Scientist: The target is an ASCH domain-containing protein from the Patescibacteria group: MTKTHTVSIREVDRKFFKAIKDGTKITETRAATEKYRAIKEGDILDFVCGKDHVQKKVVGVKLFRTVEEMAGELGIKQIMPFVNSLEEMKQIYYSFPNYKEKIEEFGLVVFELE

The starting antibody Fv, numbered sequentially along each chain, is: VH: EVKLEESGGGLVQPGGSMKLSCVASRFNIDGNIMNWVRQSPEKGLEWVAQIKHEDVGYATHYAESVKGRFTISRDDSKSSVYLQMNNLRAEDTGIYYCTGRTFRNWGQGTLVTVSA VL: DIVMTQAAPSVPVTPGESVSISCRSSKSLVESMGQLELYWFLQRPGQSPQLLIYRASTRRSGVPDRFSGSGSGTAFTLRISRVEAEDVGVYYCMQKLQTPYTFGAGTKLELK

Folding the sequences together gives this model.
Amino acid sequence: MTKTHTVSIREVDRKFFKAIKDGTKITETRAATEKYRAIKEGDILDFVCGKDHVQKKVVGVKLFRTVEEMAGELGIKQIMPFVNSLEEMKQIYYSFPNYKEKIEEFGLVVFELE
Amino acid sequence: EVKLEESGGGLVQPGGSMKLSCVASRFNIDGNIMNWVRQSPEKGLEWVAQIKHEDVGYATHYAESVKGRFTISRDDSKSSVYLQMNNLRAEDTGIYYCTGRTFRNWGQGTLVTVSA
Amino acid sequence: DIVMTQAAPSVPVTPGESVSISCRSSKSLVESMGQLELYWFLQRPGQSPQLLIYRASTRRSGVPDRFSGSGSGTAFTLRISRVEAEDVGVYYCMQKLQTPYTFGAGTKLELK
């Protein structure tokens, strides 16, 4: 059974929301907490930024232990189109509340989008 | 939809050379891992080569059967991956596909025939 | 190199029946997060391979639920319930744990 999951994007991250909407960002990544591990291929992600919404279908799911492993496989630009270094990417992840600890405990999950 | 298109195959004599191309549309290969896979009646599906992305220095890996003879490369500005094949042998005959990191998207393939 | 073995080169089936296709690896396919790096492909006559199931048991979006994958470690099964004519083709397993990635020899599903 297909489920729809709300995925909030902070207003300061609106450039990533726009990239998802226009199809230039084809992956979404989160710390692999219980909420995000429940999301399966075939489900719908409803991305919300302010009052704006865009829905994308999940066409792939993968877990990674670390940001380094994920970036090594996917590449930084595919994950974060406007970011040019692993350190900058880590700084963005660690700007979310408790995300360093969450990633260390749970790893990361990547959703491939269509 | 993602579209991969292989080209450059054809007939070549043993010991000859050939370069295959794979062009991606609606799919940005910048930052993605790309693979070549070939298929023959004798060996079925056989992974040939992989090229990673800039963040890991475009690291490459090859099947033992082609190491030293084949070179995979990429041009991200053209969304293209290449396979330079040298010193070709009869056992290199087959249909050559390109496919991405997840093996979800495959081209139609390009036929390489190595025959005297 | 990890050797992938599909012992049955072909499996005849009557439409509506269920079938299982087996694949074995010479080495455990469990990666560091506990995921199994075993992939199933269908190649229909005249077509490119298409991914059906990734990481042993996850169906690709758009693959009917009559396809299911299971297994652990080194032994894997693709099950097709209520086989349809469109399921005819060759089924390959592949490991993606380490390079060189390797395929089984394929199992041809044929209608009786």
């Amino acid at each position: 059974m297909t489920k729809t999951h709300t995925v909030s994007i902070r207003e300061v991250d609106r450039k990533f929301f726009k990239a998802i909407k226009d199809g230039t960002k084809i992956t979404e990544t989160r710390a692999a907490t219980e909420k995000y591990r429940a999301i399966k291929e075939g489900d719908i992600l409803d991305f919300v930024c302010g009052k704006d919404h865009v829905q994308k279908k999940v066409v792939g799911v993968k877990l990674f232990r670390t940001v380094e492993e994920m970036a090594g496989e996917l590449g930084i630009k595919q994950i974060m189109p406007f970011v040019n270094s692993l350190e900058e990417m880590k700084q963005i992840y660690y700007s979310f509340p408790n995300y360093k600890e969450k990633i260390e405990e749970f790893g990361l999950v990547v959703f491939e989008l269509e | 939809e993602v579209k991969l298109e292989e080209s450059g195959g054809g007939l070549v004599q043993p010991g000859g050379s050939m370069k295959l191309s794979c062009v991606a549309s609606r799919f940005n290969i910048d930052g993605n891992i790309m693979n070549w896979v070939r298929q023959s009646p004798e060996k079925g599906l056989e992974w040939v080569a992989q090229i990673k992305h800039e963040d890991v220095g475009y690291a490459t890996h090859y099947a033992e059967s082609v190491k030293g003879r084949f070179t995979i490369s990429r041009d991200d500005s053209k969304s293209s991956v290449y396979l330079q094949m040298n010193n070709l042998r009869a056992e290199d005959t087959g249909i050559y596909y390109c496919t991405g990191r997840t093996f979800r998207n495959w081209g139609q393939g390009t036929l390489v025939t190595v025959s005297a | 190199d990890i050797v992938m073995t599909q012992a049955a080169p072909s499996v005849p089936v009557t439409p509506g029946e269920s079938v299982s296709i087996s694949c074995r690896s010479s080495k455990s396919l469990v990666e560091s997060m506990g995921q199994l790096e075993l992939y199933w492909f269908l190649q229909r006559p005249g077509q490119s391979p298409q991914l059906l199931i990734y990481r042993a048991s996850t169906r690709r979006s758009g693959v009917p639920d009559r396809f299911s994958g299971s297994g652990s470690g080194t032994a894997f099964t693709l099950r097709i319930s209520r086989v349809e004519a469109e399921d005819v083709g060759v089924y390959y397993c592949m490991q993606k744990l380490q390079t060189p990635y390797t395929f089984g020899a394929g199992t041809k599903l044929e209608l009786k």

Colleague: All structures and binding outcomes here are computed predictions, and none is measured in an assay.

Scientist: In the first round, is light Q35F bad news for binding?

Colleague: Yes, the prediction is far worse. Light Q35, in CDR-L1, rests against target L63 and hydrogen bonds to its backbone. A phenylalanine side chain cannot make that bond, which may explain the loss, though the variant has no reliable docked position. The starting design remains our reference.

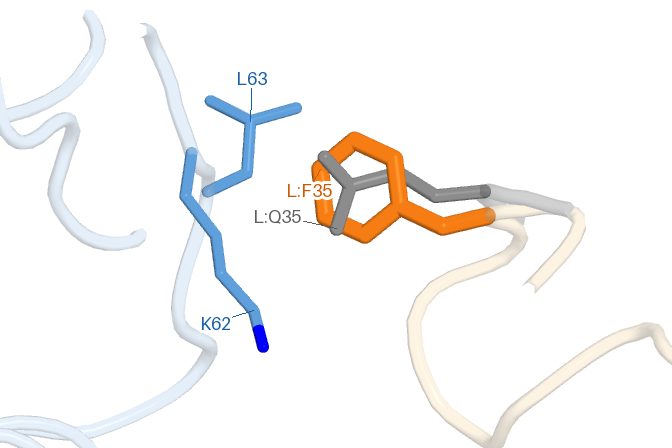
Light Q35F is overlaid on the earlier pose near target K62 and L63, with the old side chain gray, the new one orange and target residues blue. Only one of the repeated predictions is pictured each time, with dashes for its possible hydrogen bonds; only those that persist from model to model count as bonds in the text.

Scientist: Would the light Y54D variant bind less well than the reference?

Colleague: No, it is predicted to bind better, and becomes the reference. The framework tyrosine touches target E41 and hydrogen bonds to it and to the target V61 backbone, whereas aspartate makes no lasting contact. Light R60 now bonds to the target V59 backbone and replaces heavy R104 in a salt bridge with target E41. The benefit may come from that rearrangement.

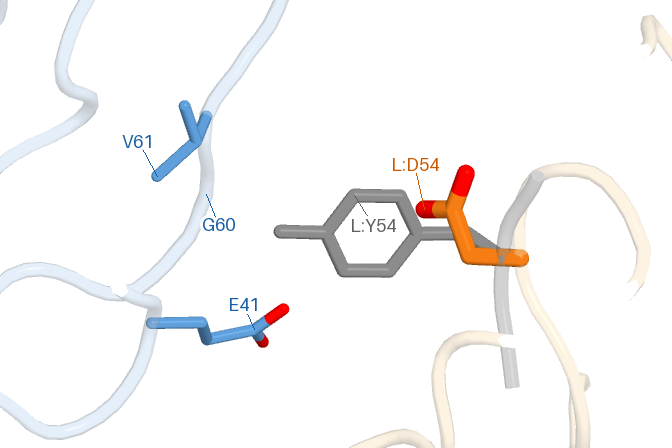
Light Y54D is shown with target E41, G60 and V61.

Scientist: Good or bad for binding: heavy H53L + light S61I?

Colleague: Very bad, by prediction, so neither mutation stays. Heavy H53, in CDR-H2, fits against target G72, L74 and G75 and hydrogen bonds to both glycine backbones, while light S61 only grazes target E41. Losing the histidine's bonds is a plausible cause, but the mutations come together and the variant cannot be placed with confidence.

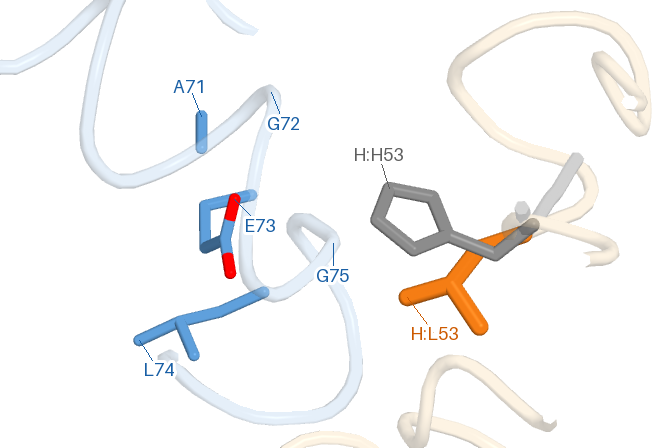
Heavy H53L is shown with target A71 through G75.

Scientist: Does heavy D30N make this a better binder?

Colleague: No, predicted binding is about the same, and the reference stands. Heavy D30, in CDR-H1, forms a salt bridge with target K77 and a backbone hydrogen bond to target Q78. Neutral asparagine merely brushes that glutamine, so the salt bridge seems dispensable.

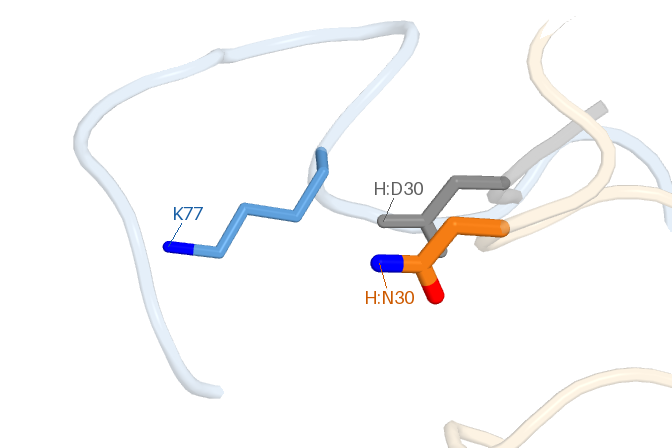
Heavy D30N is shown with target K77.

Scientist: Is heavy H53Y + light R60N a neutral change for binding?

Colleague: No, it is predicted to be strongly detrimental and is dropped. Tyrosine may be too large for the histidine's place against target G72 and G75. In CDR-L2, asparagine lacks the charge that pairs light R60 with target E41. No dependable complex emerges, and either mutation could be responsible.

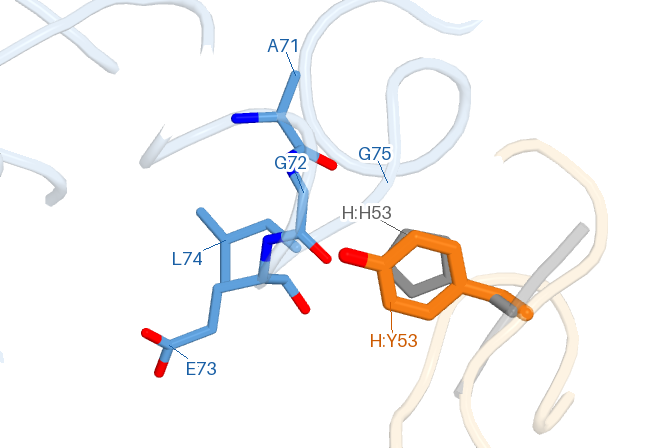
Heavy H53Y is overlaid on the earlier pose beside target A71 through G75.

Scientist: Is heavy I33S + heavy R104S bad news for binding?

Colleague: Yes, it is modelled as far worse, so the reference holds. Heavy I33 lies against target E73, and heavy R104, in CDR-H3, now pairs with target E112. Serine offers neither the bulk of one nor the charge of the other. Both losses could matter, though the variant's placement is uncertain.

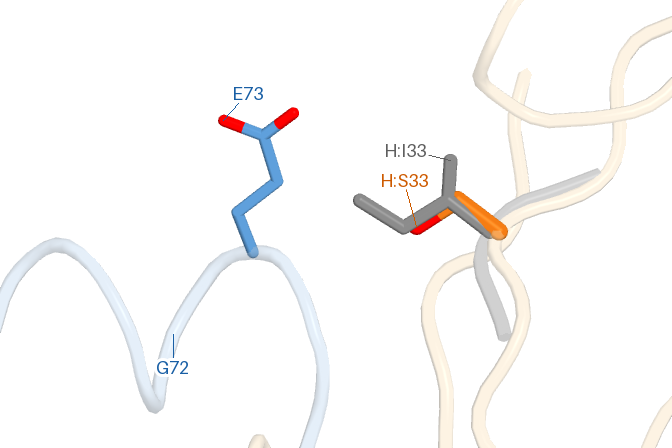
Heavy I33S is overlaid on the earlier pose beside target G72 and E73.

Scientist: Would heavy N32Q + light R55L bind less well than the reference?

Colleague: No, it is expected to bind better, and both mutations carry forward. Heavy N32 has no stable contact, while the longer glutamine reaches target Q78. Light L55 gives up arginine's bond to the target V61 backbone but still lies against target K62, with no positive charge beside that lysine. Heavy F27 also gains contact with target I26, and light S32 bonds to target E69. The credit cannot be divided between the mutations.

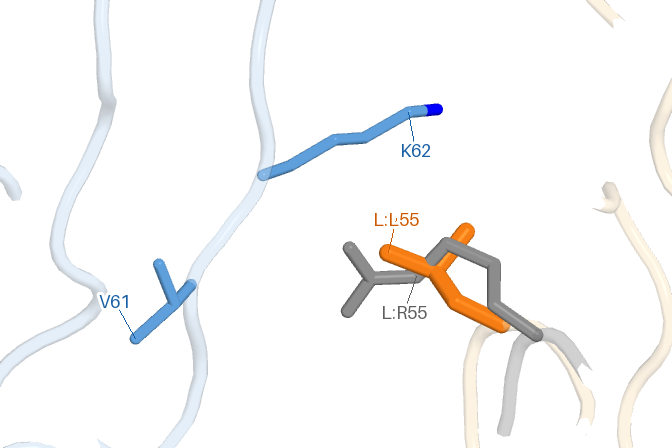
Light R55L is shown with target V61 and K62.

Scientist: Good or bad for binding: heavy R101K + light D54E?

Colleague: Bad, by a large predicted margin, and neither is kept. Heavy R101, in CDR-H3, presses against target E73 and L74 and forms salt bridges with target E73 and E112. Lysine may not span both acids as arginine's broad tip does. Glutamate at light 54 could also push negative charge nearer target E41. Without a trustworthy pose, both ideas remain inferences.

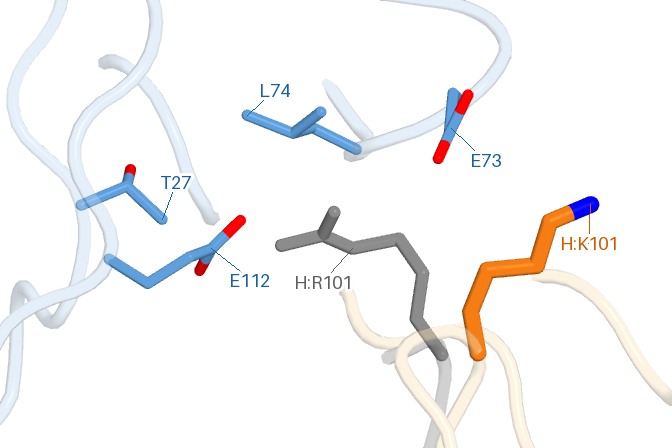
Heavy R101K is overlaid on the earlier pose among target T27, E73, L74 and E112.

Scientist: Does heavy G31N + light E37Y make this a better binder?

Colleague: No, a far worse one in the prediction, so it is discarded. Heavy G31 skims target L74, G75 and Q78, where an added side chain might not fit. Light E37 sits near the like-charged target E73 but forms a salt bridge with target K62, which tyrosine cannot do. The variant finds no convincing pose, leaving the cause open.

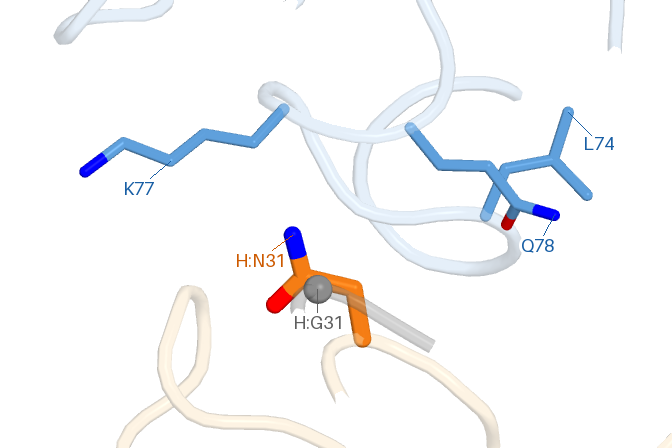
Heavy G31N is shown with target L74, K77 and Q78.

Scientist: Is heavy T102I + light D54A neutral for binding?

Colleague: No, it is computed to be very detrimental, and the reference stays. Isoleucine turns threonine's faint contact with target E112 into closer packing, and alanine removes a negative charge near target E41. Crowding a carboxylate with a nonpolar group might be costly, but the contacts do not really explain so large a drop.

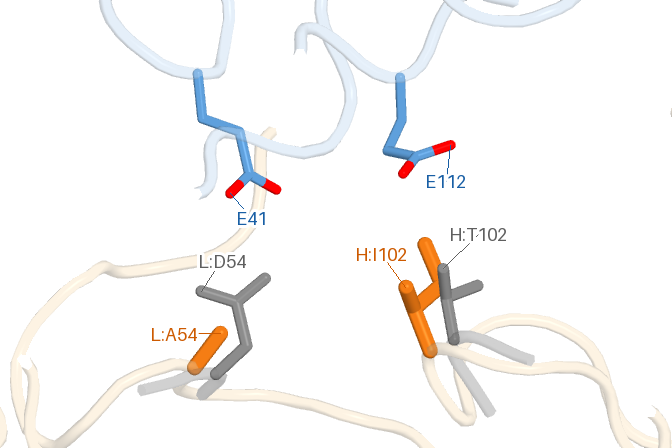
Heavy T102I and light D54A are shown with target E41 and E112.

Scientist: Is heavy K52R + light E31D bad news for binding?

Colleague: No, the prediction is good news, and this becomes the reference. Heavy K52, in CDR-H2, has no persistent contact, whereas arginine hydrogen bonds to the target G72 backbone. Light 31 just trades a glancing contact with target L63 for one with target K62. The new bond is an appealing explanation, although neither mutation is tested alone.

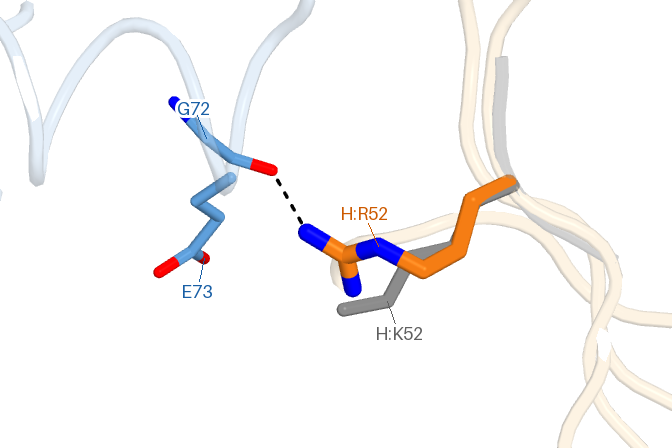
Heavy K52R is shown with target G72 and E73.

Scientist: Would light D54Y bind less well than the reference?

Colleague: No, it is predicted to bind better, so tyrosine returns to the reference. It removes the like charge beside target E41, lies against target E41 and G60, and restores hydrogen bonds to that glutamate and the target V61 backbone. The opposite swap is also favored earlier, so the preference seems to depend on context. Neighboring light 55, now leucine instead of arginine, may no longer offset an aspartate's charge.

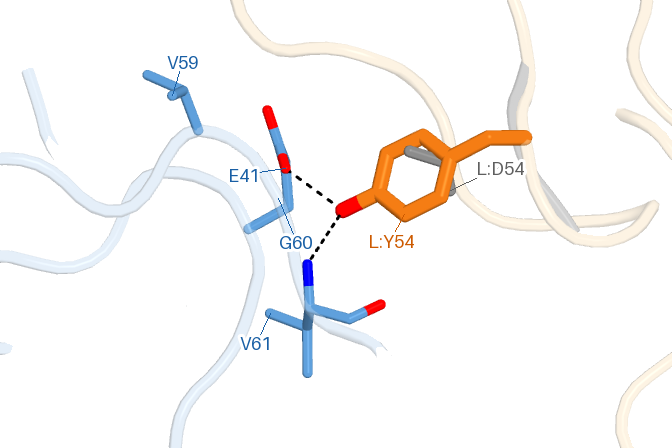
Light D54Y is shown with target E41, V59, G60 and V61.

Scientist: Good or bad for binding: light M33F + light L55R?

Colleague: Bad, with far weaker binding predicted, and both are dropped. Light M33, in CDR-L1, lies across target L63, F64 and R65, where a rigid ring may fit less easily. Arginine would return positive charge to where light L55 meets target K62. The complex is too uncertain to confirm either effect.

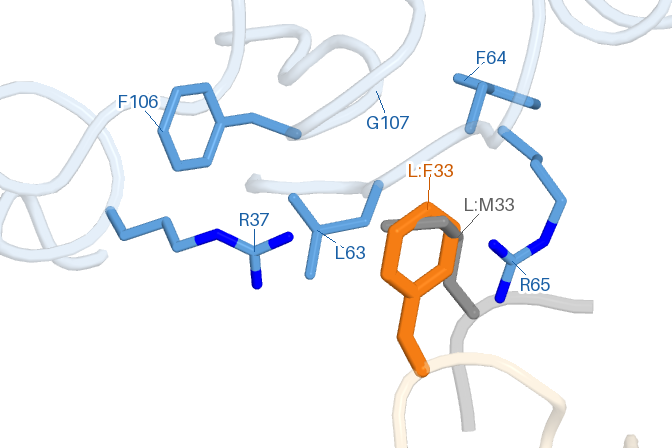
Light M33F is shown with target residues including R37, L63, F64 and R65.

Scientist: Does light Y54W make this a better binder?

Colleague: No, it is modelled as a much worse one, so tyrosine stays. Tryptophan still hydrogen bonds to target E41 and rests on target G60 and V61, but loses the packing against that glutamate and the bond to the valine's backbone. The larger ring apparently cannot reproduce tyrosine's fit.

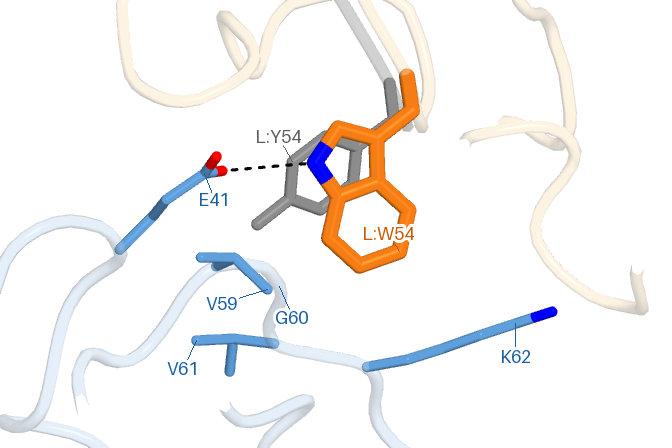
Light Y54W is shown with target E41 and V59 through K62.

Scientist: Is heavy T102S + light M33F neutral for binding?

Colleague: No, it is predicted to be detrimental and is not kept. Serine hydrogen bonds to target E112, which threonine hardly reaches. Phenylalanine keeps methionine's contacts with target L63, F64 and R65 and adds target R37. These gains do not explain the decline, though both variants containing light F33 fare poorly.

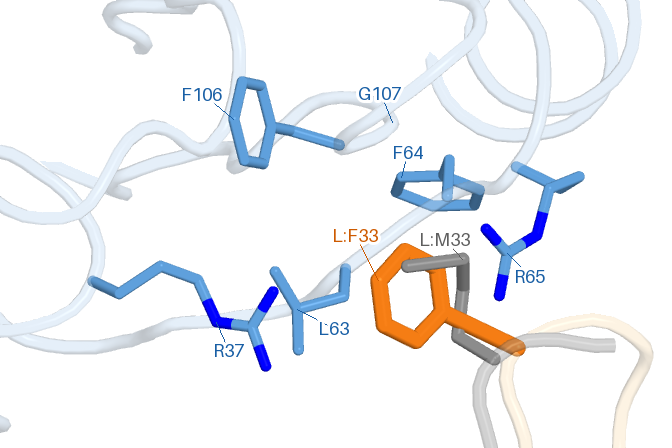
Light M33F is shown with target R37, L63, F64, R65, F106 and G107.

Scientist: Is light T58N bad news for binding?

Colleague: Yes, predicted binding is worse, and the reference holds. Light T58, in CDR-L2, just brushes target E41, and asparagine has no consistent contact. So small a difference leaves the result largely unexplained.

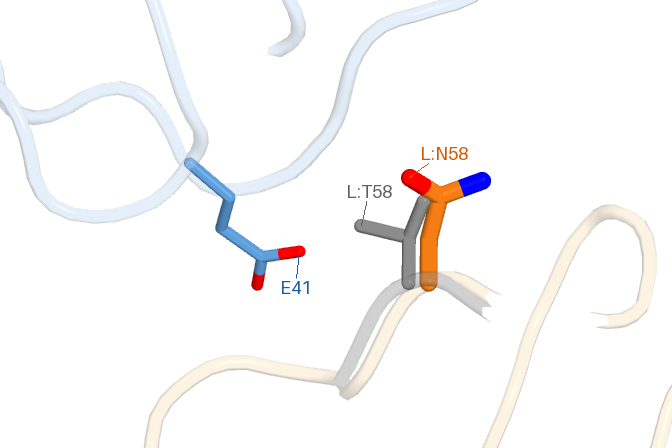
Light T58N is shown with target E41.

Scientist: Would light L36S bind less well than the reference?

Colleague: No, it is expected to bind about as well, and leucine stays. Neither residue at this CDR-L1 position holds a contact with the target, which probably explains the tolerance.

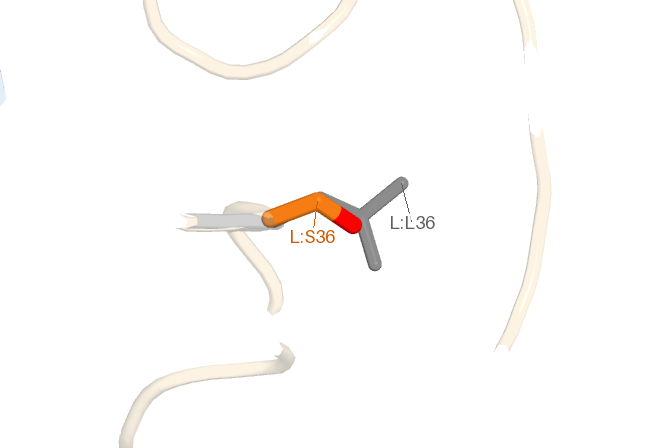
Light L36S is shown with no target residue near enough to draw.

Scientist: Which design is best overall?

Colleague: The one carrying heavy N32Q + heavy K52R + light E31D + light R55L. It has a confidently modelled interface and is predicted to bind far better than the start: VH: EVKLEESGGGLVQPGGSMKLSCVASRFNIDGQIMNWVRQSPEKGLEWVAQIRHEDVGYATHYAESVKGRFTISRDDSKSSVYLQMNNLRAEDTGIYYCTGRTFRNWGQGTLVTVSA VL: DIVMTQAAPSVPVTPGESVSISCRSSKSLVDSMGQLELYWFLQRPGQSPQLLIYLASTRRSGVPDRFSGSGSGTAFTLRISRVEAEDVGVYYCMQKLQTPYTFGAGTKLELK

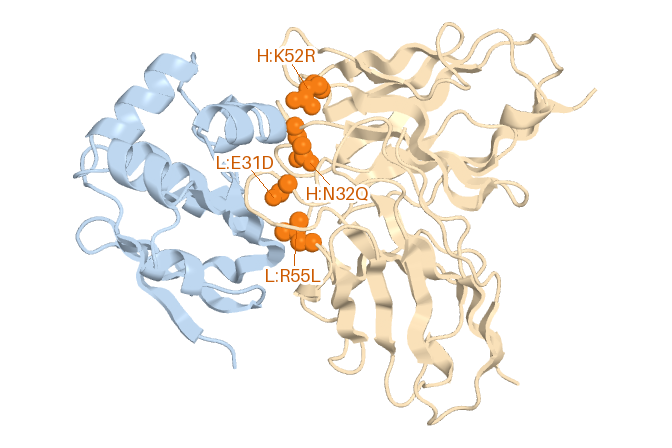
The final complex shows the target in pale blue and the binder in pale orange, with side chains that differ from the start as orange spheres.

Scientist: What does this target want from a binder?

Colleague: The predictions favor side chains that hydrogen bond to its exposed backbone: heavy R52 and H53 around target G72, heavy R104 at target V59, light Q35 at target L63 and, in the final context, light Y54 at target V61. They also favor complementary charges, with heavy R101 at target E112 and light E37 at target K62. Packing comes from heavy Q32 on target Q78, heavy I33 on target E73, light L55 on target K62 and flexible light M33 across target L63 to R65.

The clearest things to avoid are phenylalanine at light 35, tryptophan at light 54 and asparagine at light 58. Replacing heavy H53, heavy R101, light M33 or light E37 also looks risky, though that evidence comes from paired mutations. Heavy 30 and light 36 tolerate the changes tried. Overall, the predictions favor well-placed polar groups and fitted side chains over added bulk.